# Editing a minibinder against an HAD hydrolase-like protein

The starting design is a helical minibinder of 90 residues that lies against its target, an HAD hydrolase-like protein from the TACK group, mainly through its third helix.

Target sequence: MSKIRAIFFDLDNTLVDFTQMKRESCRAAVQEMISFGLKMNANEAYALLMQTYSKLGLESDIAFTQFLKDNNQFDHKILAAAINKYLETKRNFVKPYPKVKPTLQELKTRRLMMSIVTDAPKTKAYQRLIHMGIDEYFHFVVGFEDTESEKREGLPMKFAIKKLDEEFPNLPNSEVLMVGDSMARDVNPAKQLGLRTALAKYGQQLQEETGTPDYVLNEFSDILKII

Starting design: MSEEEDSELEEELEELFENFLKLIIEALSKDDLDEDNVKSFKKEFADLYKKIKKFKNPDIRYFFRQELQFLYFILRDFGIDLKDVLEKAD

A model of the two together, with the target as the first chain:
């Protein structure tokens, strides 16, 4: 049985509850838009904003602008107020899942090489890591800019393996663990490349149907039972 | 052949998603989320979930799964518990 020597982590919904952060920040922003003059029911506005994100992507920097324009209510003051409230609320919800920091410290003590592989833009990934105080645990971060493709397509994981190999030549893929909350984005692509895989089930909202991870984590600290 | 079946189902789902979202927004704009609306929304959500499973192409299935996840968040944020209908749909 090969020993795990390196771990690739997904970021959002694996280390940080991105879904809760996005939800709370967008709800607060919508309320602020209404306070500054948006003429729309709050529930309707939130649903339409989330639809805009669905079309543009959850990391879009123009979603508020597009939402306001699509509803013929664009106003610089409303937009500015929304952005301020979004950022203020986000700071309160960008926090790691329970036990993430002590678990990462224990993995470091066990001398595991740890890195991030995320579909997020690299700067946004670092902003979240720094805010949570966990950036120092990760040797490198693979973000969207590195391959301009998504993890489910395979290239980001191949890029991460190549970066790892440059520093630790001859580390077999079977000694690398990929941890993520998505069968399609994280587990299946990693499995096809011969990595060991762990599904962060605690980060899923709707359970995906296909594939078989090597391990299932019901909380982040369960990873210590594998290593 | 399975690509043709996916194409027909894809067109059906796009229309169903658009219509469902319109109904949700209409109910929310009136603050009119009674028991009949909740029951109807749960049923439509479960029906979409089942239809998405029928796609043979995993990329198309993934796309609609992501779309369903946005509806899940909207419905849950407005107090609609979808756990029981998802268990029955499996």
């Amino acid at each position: 049985m090969s020993k795990i020597r390196a771990i690739f982590f997904d970021l959002d919904n694996t280390l940080v509850d991105f879904t809760q952060m996005k939800r709370e920040s967008c709800r607060a922003a919508v309320q602020e838009m209404i306070s500054f003059g948006l003429k729309m029911n709050a529930n309707e506005a939130y649903a339409l904003l989330m639809q805009t994100y669905s079309k543009l992507g959850l990391e879009s920097d123009i979603a508020f602008t597009q939402f306001l324009k699509d509803n013929n209510q664009f106003d610089h003051k409303i937009l500015a107020a929304a952005i301020n409230k979004y950022l203020e609320t986000k700071r309160n919800f960008v926090k790691p899942y329970p036990k993430v920091k002590p678990t990462l410290q224990e993995l470091k003590t066990r001398r595991l090489m740890m890195s991030i592989v995320t579909d997020a833009p690299k700067t946004k990934a670092y902003q979240r890591l720094i805010h949570m105080g966990i950036d120092e645990y990760f040797h490198f971060v693979v973000g969207f800019e590195d391959t301009e493709s998504e993890k489910r397509e395979g290239l980001p994981m191949k890029f991460a393996i190549k970066k790892l190999d440059e520093e630790f030549p001859n580390l077999p893929n079977s000694e690398v663990l990929m941890v993520g909350d998505s069968m399609a984005r994280d587990v299946n692509p990693a499995k096809q490349l011969g990595l060991r895989t762990a599904l962060a089930k605690y980060g899923q909202q709707l359970q995906e149907e296909t594939g078989t991870p090597d391990y299932v984590l019901n909380e982040f600290s369960d990873i210590l039972k594998i290593i | 052949m399975s690509e043709e079946e996916d194409s027909e189902l894809e067109e059906e789902l796009e229309e169903l998603f658009e219509n469902f979202l319109k109904l949700i927004i209409e109910a929310l704009s009136k603050d009119d989320l009674d028991e009949d609306n909740v029951k109807s929304f749960k049923k439509e959500f479960a029906d979409l979930y089942k239809k998405i499973k029928k796609f043979k192409n995993p990329d198309i299935r993934y796309f609609f799964r992501q779309e369903l996840q946005f509806l899940y968040f909207i419905l849950r944020d407005f107090g609609i518990d979808l756990k029981d209908v998802l268990e029955k749909a499996d």

Early in helix 3, binder D59 and Y62 meet target R152. In the middle, binder L68, Q69 and Y72 gather around target L206, a loop residue. At the far end, binder D77 forms a salt bridge with target R23. Alongside, helix 1 rests against the target helix bearing N43, E44 and Q51.

All structures and binding outcomes here are computed, not measured.

## 1. F45W and I74G

Q: Binder F45 in helix 2 grazes target L206, and binder I74 in helix 3 rests on target A47. After F45W and I74G, how well does the design bind?

A: Far less well, by prediction, so the starting design remains the running best. The variant cannot be placed reliably on the target. Glycine may loosen helix 3, or tryptophan may crowd its neighbours, but the two effects cannot be separated.

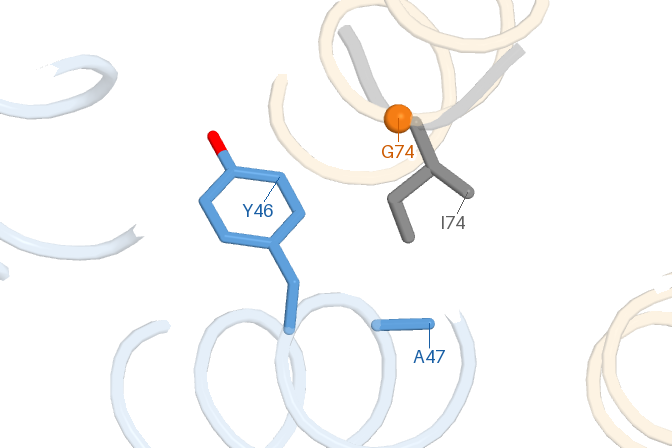
I74G near target Y46 and A47, with the old side chain gray, the new one orange and target residues blue. Dashes in these pictures mark polar contacts in a single prediction; the text goes by what most predictions agree on, which may be fewer bonds.

## 2. F73I

Q: Binder F73 in helix 3 lies against target T19 and Q205. If the F73I variant were built, would it beat the running best?

A: Most likely, yes: predicted binding improves, and F73I is carried forward. Isoleucine touches the same partners, although binder I74 leaves target A47. A smaller nonpolar side chain may fit this spot more comfortably than a ring.

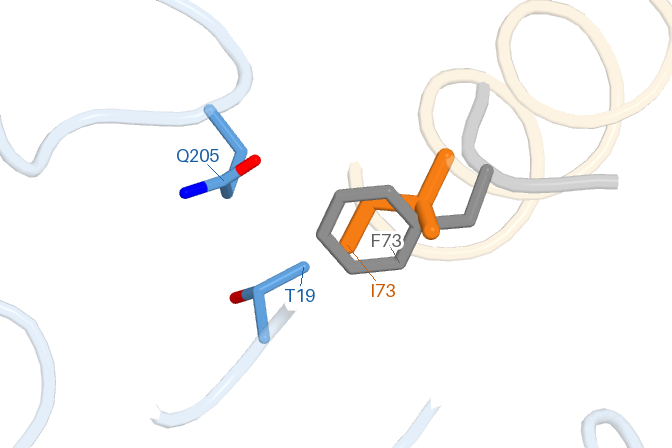
F73I beside target T19 and Q205.

## 3. L75M, R76N and D90Q

Q: In helix 3, binder L75 has no lasting target contact, while R76 hydrogen-bonds to target Q205 near the likewise positive target R23. The binder's terminal D90 sits near target E209, both negative. Would the variant with L75M, R76N and D90Q bind the target better or worse than the running best?

A: Neither; the prediction is about the same, and the edits are dropped. None of the new residues holds a target contact, though binder I73 reaches target R23. Relief from charge repulsion may offset the lost hydrogen bond.

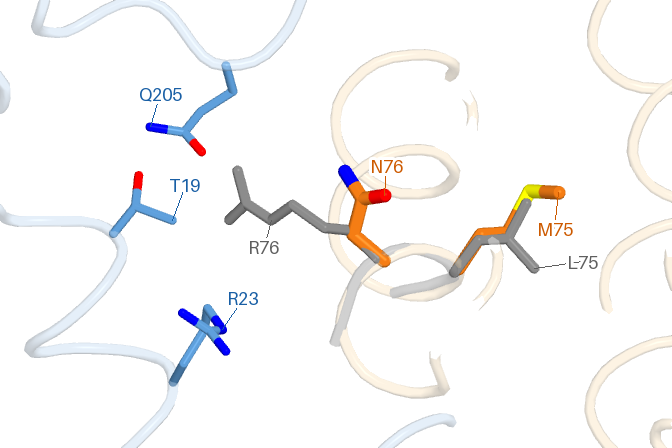
R76N and L75M with target T19, R23 and Q205.

## 4. L28Y, Y49K and I73Y

Q: Binder L28 in helix 1 touches target N43, Y49 in helix 2 skims target E209, and I73 meets target T19 and Q205. Is binding enhanced by L28Y, Y49K and I73Y?

A: No, it is predicted to be greatly diminished, and the running best stands. Binder K49 and K53 gain salt bridges to target E209, and Y73 hydrogen-bonds to target T19, but binder F78 loses target Y46. Returning a ring to position 73 may crowd the site, though that edit is not isolated.

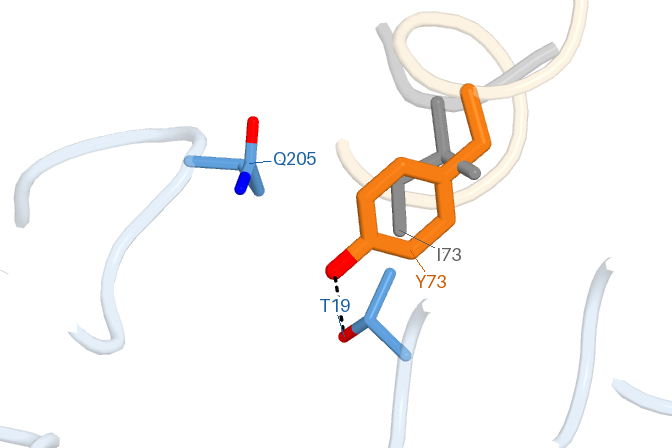
I73Y beside target T19 and Q205.

## 5. Y72Q

Q: Binder Y72 in helix 3 lies across target Q205 and L206 and hydrogen-bonds to the backbone of target Q205. Y72Q: good idea or bad idea for binding?

A: Bad idea in the model; binding drops sharply, so tyrosine stays. Glutamine keeps the hydrogen bond but loses the close fit against both residues, and binder I73 slips off target Q205. The ring's broad surface appears to be what matters.

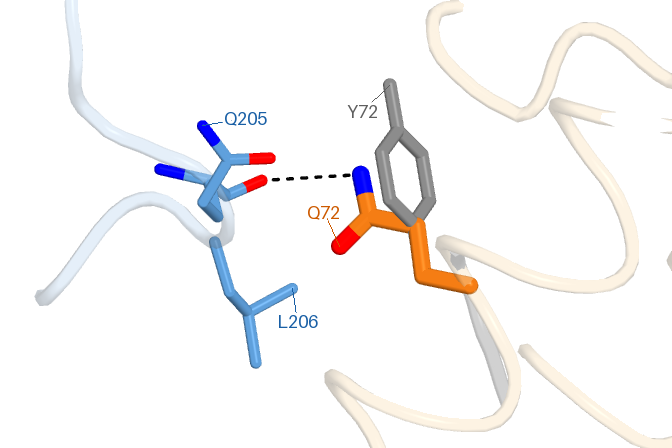
Y72Q beside target Q205 and L206.

## 6. S29G and L68M

Q: Binder S29 in helix 1 touches target E44, and L68 in helix 3 touches target L206. After S29G and L68M, how well does the design bind?

A: About as well as before, by prediction, and neither edit is kept. Glycine only brushes target N41 and E44, while methionine still meets target L206. A flexible nonpolar chain seems a fair substitute for this leucine.

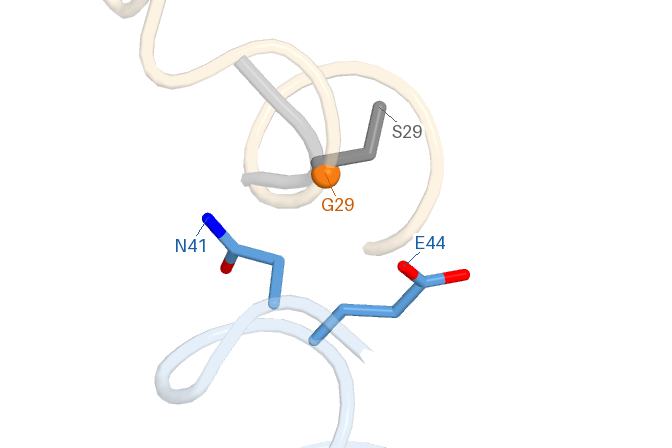
S29G near target N41 and E44.

## 7. L21E, E67S and L71N

Q: Binder L21 in helix 1 rests on target Q51. In helix 3, E67 grazes target S54 and L71 has no stable target partner. Would a variant with L21E, E67S and L71N beat the running best?

A: It is predicted to, and all three edits are carried forward. Binder E21 stays against target Q51, now joined by binder I25 and, lightly, N71, while S67 holds no contact. The amide of target Q51 may prefer polar neighbours to leucines, but no single edit can take the credit.

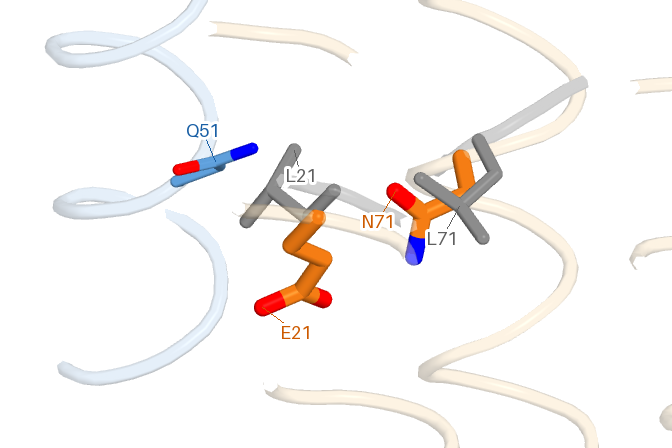
L21E and L71N around target Q51.

## 8. Q69I

Q: Binder Q69 in helix 3 sits against target Q205 and L206. Would the Q69I variant bind better or worse than the running best?

A: Worse, according to the prediction, so glutamine stays. Isoleucine touches only target L206, which binder L68 now loses, and binder D77 no longer presses against target Y46. A longer, polar side chain may suit this loop better.

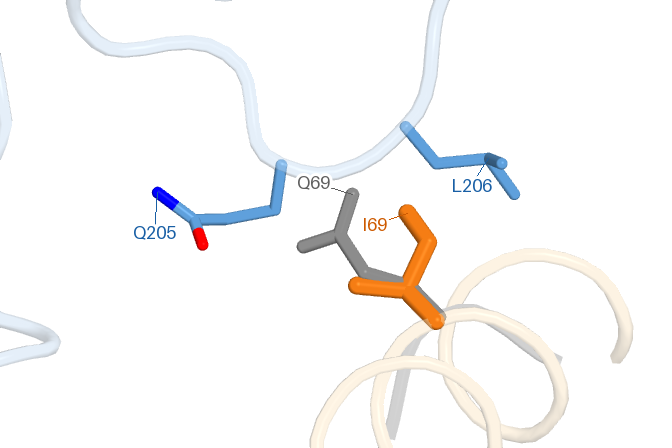
Q69I beside target Q205 and L206.

## 9. F70M, I74P and L86V

Q: In helix 3, binder F70 covers target Y53, S54 and L58, and I74 meets target M50. Binder L86 in helix 4 reaches target L206. Is binding enhanced by F70M, I74P and L86V?

A: No, modelled binding is much diminished, and the edits are discarded. Methionine meets target M50 and L58 and proline meets target Y46, but binder V86 and Q69 both lose target L206. Proline lacks the backbone hydrogen a helix needs, making it a plausible but unproven cause.

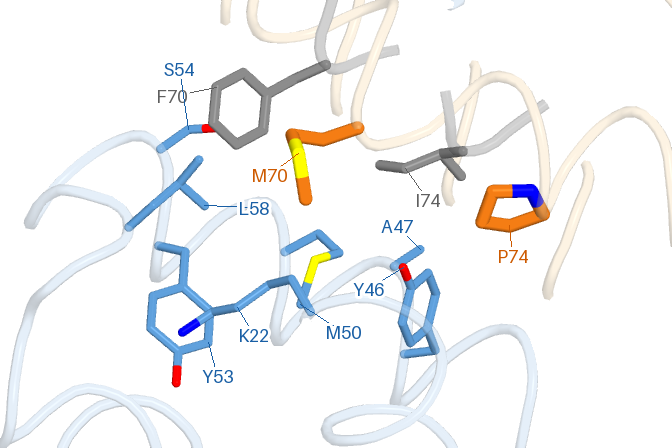
F70M and I74P with target residues including Y46, M50, Y53, S54 and L58.

## 10. S29T and Y62R

Q: Binder S29 touches target E44. Binder Y62 in helix 3 nestles among target R152, A184 and R185, hydrogen-bonding to the last. S29T with Y62R: good idea or bad idea?

A: Bad idea; predicted binding falls steeply, and neither edit is kept. Threonine only skims target N41 and E44. Arginine retains just target R152, a like charge, and binder D59 loses its salt bridge there. Repulsion in this positive patch is a likely explanation, though S29T may contribute.

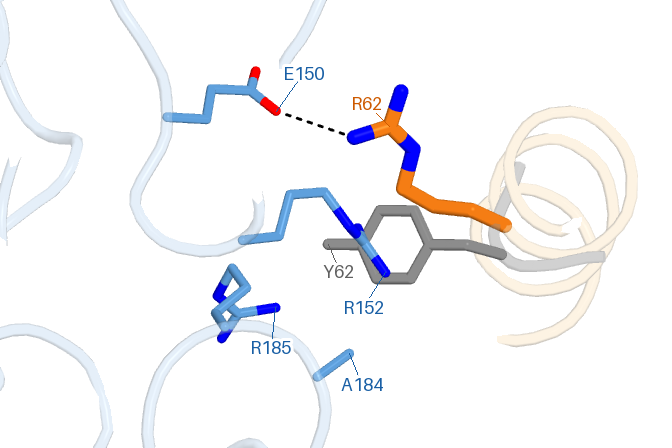
Y62R among target E150, R152, A184 and R185.

## 11. Y72K

Q: The ring of binder Y72 still covers target Q205 and L206. After Y72K, how well does the design bind?

A: It is expected to bind far less well, so tyrosine stays. No dependable arrangement of the complex emerges, leaving no contacts to read. Together with Y72Q, this suggests that a flexible polar chain cannot replace the ring.

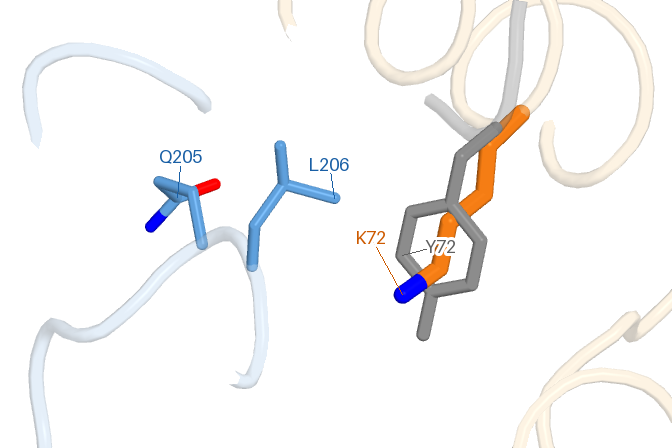
Y72K with target Q205 and L206.

## 12. D90H

Q: Binder D90, at the chain's end, carries a negative charge close to that of target E209. If the D90H variant were built, would it beat the running best?

A: Probably not; they are predicted to be even, and the edit is dropped. Histidine touches and hydrogen-bonds to target E209, while binder R65 and Q69 gain hydrogen bonds to the backbone of target L206. These contacts do not explain the unchanged outcome.

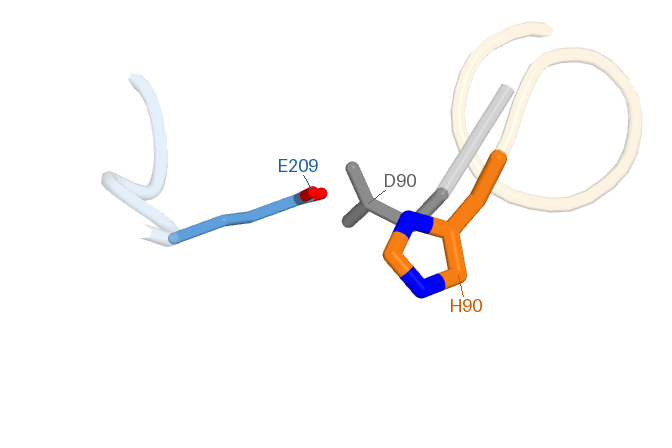
D90H beside target E209.

## 13. D59E and L68Y

Q: In helix 3, binder D59 forms a salt bridge with target R152, and L68 leans on target L206. Would D59E with L68Y bind better or worse than the running best?

A: Far worse in the model, so both are discarded. The new residues keep their partners, but binder Y62, R65 and Q69 lose close contact with target R185, L206 and Q205, respectively. Either larger side chain might nudge the helix out of position.

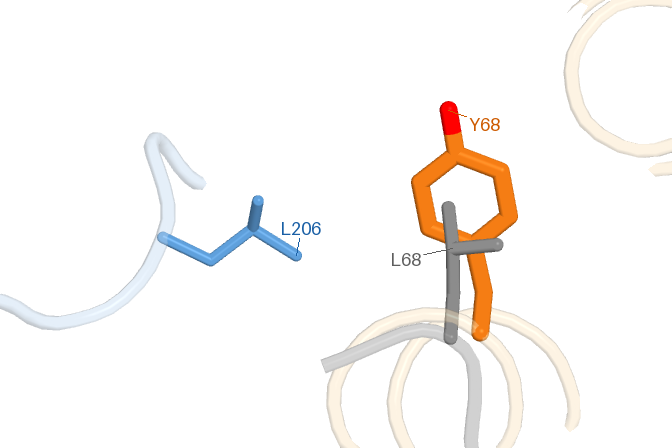
L68Y beside target L206.

## 14. L86R

Q: Binder L86 in helix 4 makes a nonpolar contact with target L206. Is binding enhanced by L86R?

A: No, it is predicted to be diminished, and leucine stays. Arginine still reaches target L206, and binder Q69 gains a hydrogen bond to that residue's backbone, but binder Y49 loses one to target E209. A charge may sit poorly in this nonpolar spot.

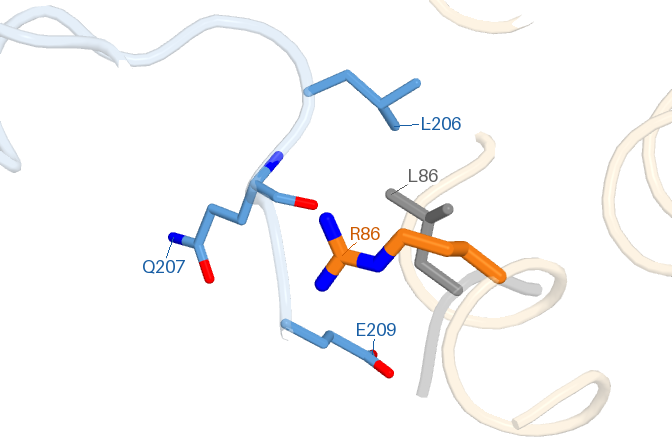
L86R near target L206, Q207 and E209.

## 15. P58H, F70M and D77L

Q: Along helix 3, binder P58 grazes target R152, and F70 covers target Y53, S54 and L58. Binder D77 salt-bridges to target R23 and hydrogen-bonds to target Y46 and, through its own backbone, target R27. P58H, F70M and D77L: good idea or bad idea?

A: Bad idea; computed binding drops heavily, and the running best stands. The variant finds no convincing seat on the target. Leucine cannot reproduce aspartate's salt bridge or side-chain hydrogen bond, a plausible cause, although the other edits may share the blame.

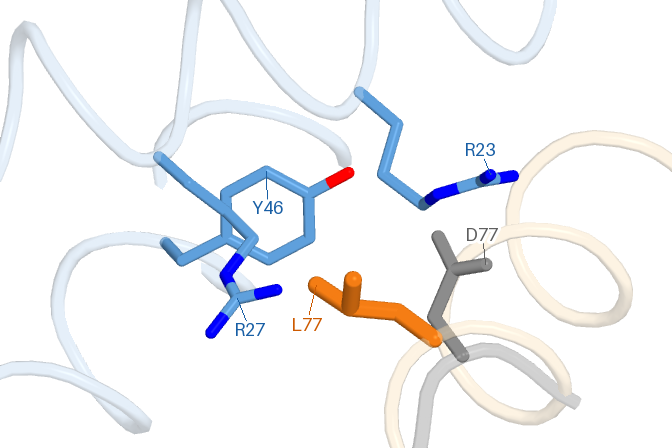
D77L with target R23, R27 and Y46.

## 16. Q69E and F70V

Q: Binder Q69 touches target Q205 and L206, and its neighbour F70 touches target Y53, S54 and L58. After Q69E and F70V, how well does the design bind?

A: Better than before, by prediction, and both edits are carried forward. Glutamate keeps both partners and hydrogen-bonds to the backbone of target L206, while valine settles against target M50 and S54. Binder R65 gains a salt bridge to target E208, N71 a hydrogen bond to target Q51, and I74 a contact with target A47. Glutamate may anchor the loop while valine lets the helix sit closer, but their contributions cannot be separated.

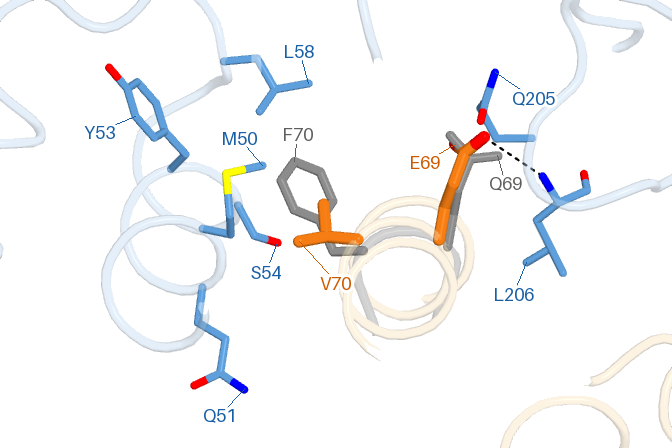
F70V and Q69E with target residues including M50, S54, Q205 and L206.

## 17. K53R and K88A

Q: Neither binder K53 in helix 2 nor K88 in helix 4 consistently touches the target. Would a variant with K53R and K88A beat the running best?

A: Probably not; the prediction has them level, and neither edit is kept. Alanine stays out of contact, and arginine forms a salt bridge with target E209 while binder R65 loses its bridge to target E208. One charge pair may simply replace another.

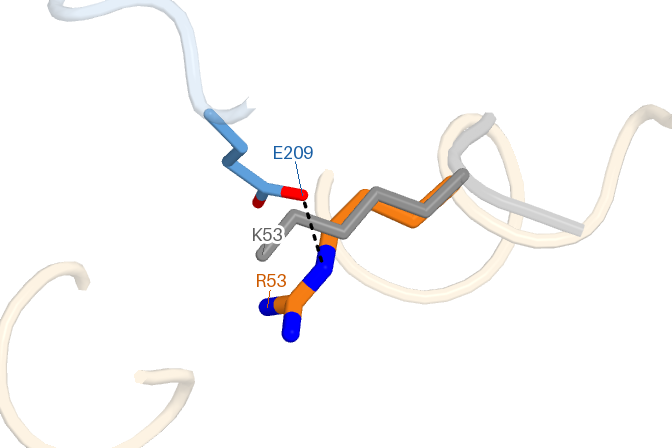
K53R beside target E209.

## 18. K30T, F55L and I60A

Q: Binder K30 in helix 1, F55 in a loop and I60 in helix 3 all lack lasting target contacts. Would the variant carrying K30T, F55L and I60A bind better or worse than the running best?

A: Neither; modelled binding is about the same, and the edits are dropped. The replacements also stay off the target, which probably explains why they are tolerated.

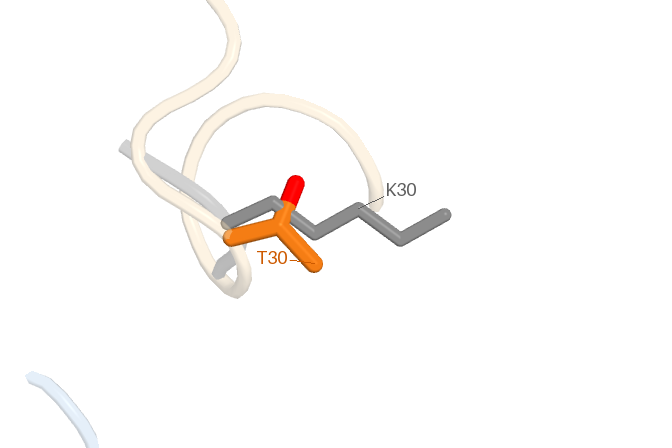
K30T, with no target residue close enough to be drawn.

## The overall best design

Variant 16 is the overall best, carrying L21E, E67S, Q69E, F70V, L71N and F73I. It is predicted to bind far better than the starting design, and its interface is modelled with confidence.

Final sequence: MSEEEDSELEEELEELFENFEKLIIEALSKDDLDEDNVKSFKKEFADLYKKIKKFKNPDIRYFFRQSLEVNYIILRDFGIDLKDVLEKAD

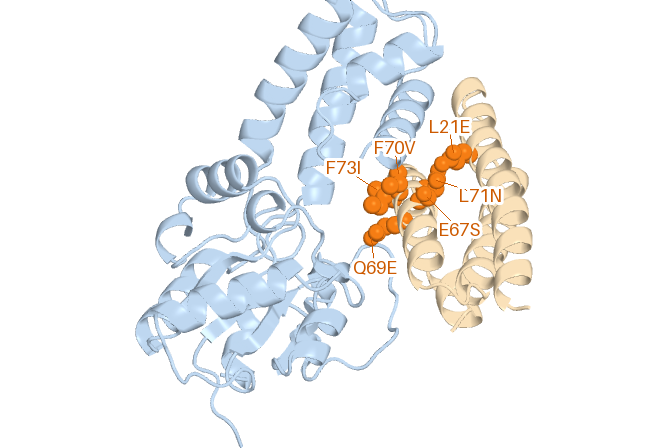
The whole final complex, with the target pale blue, the binder pale orange and side chains that differ from the start as orange spheres.

## What this target wants from a binder

The predictions favor a helix seated closely along the target loop at Q205 and L206. The clearest need is the ring of binder Y72, since both replacements fare far worse on their own. Nearby, the predictions favor leucine or methionine at binder position 68, leucine at 86, and glutamate or glutamine over isoleucine at 69.

Facing target T19, isoleucine is preferred to phenylalanine at binder position 73. Valine at 70 and polar residues at 21 and 71, around target Q51, also belong to improved variants, though only in combination with other edits.

The ends of helix 3 meet target arginines. There the predictions favor keeping binder D59 and Y62 by target R152 and R185, and binder D77 by target R23, again on evidence from grouped edits.

They argue against arginine at binder position 86 and, less directly, against positive charge at 62, tyrosine at 68 or 73, and glycine or proline at 74. Extra salt bridges or hydrogen bonds to target E209 come with no predicted gain, so the fit of helix 3 appears to deserve priority.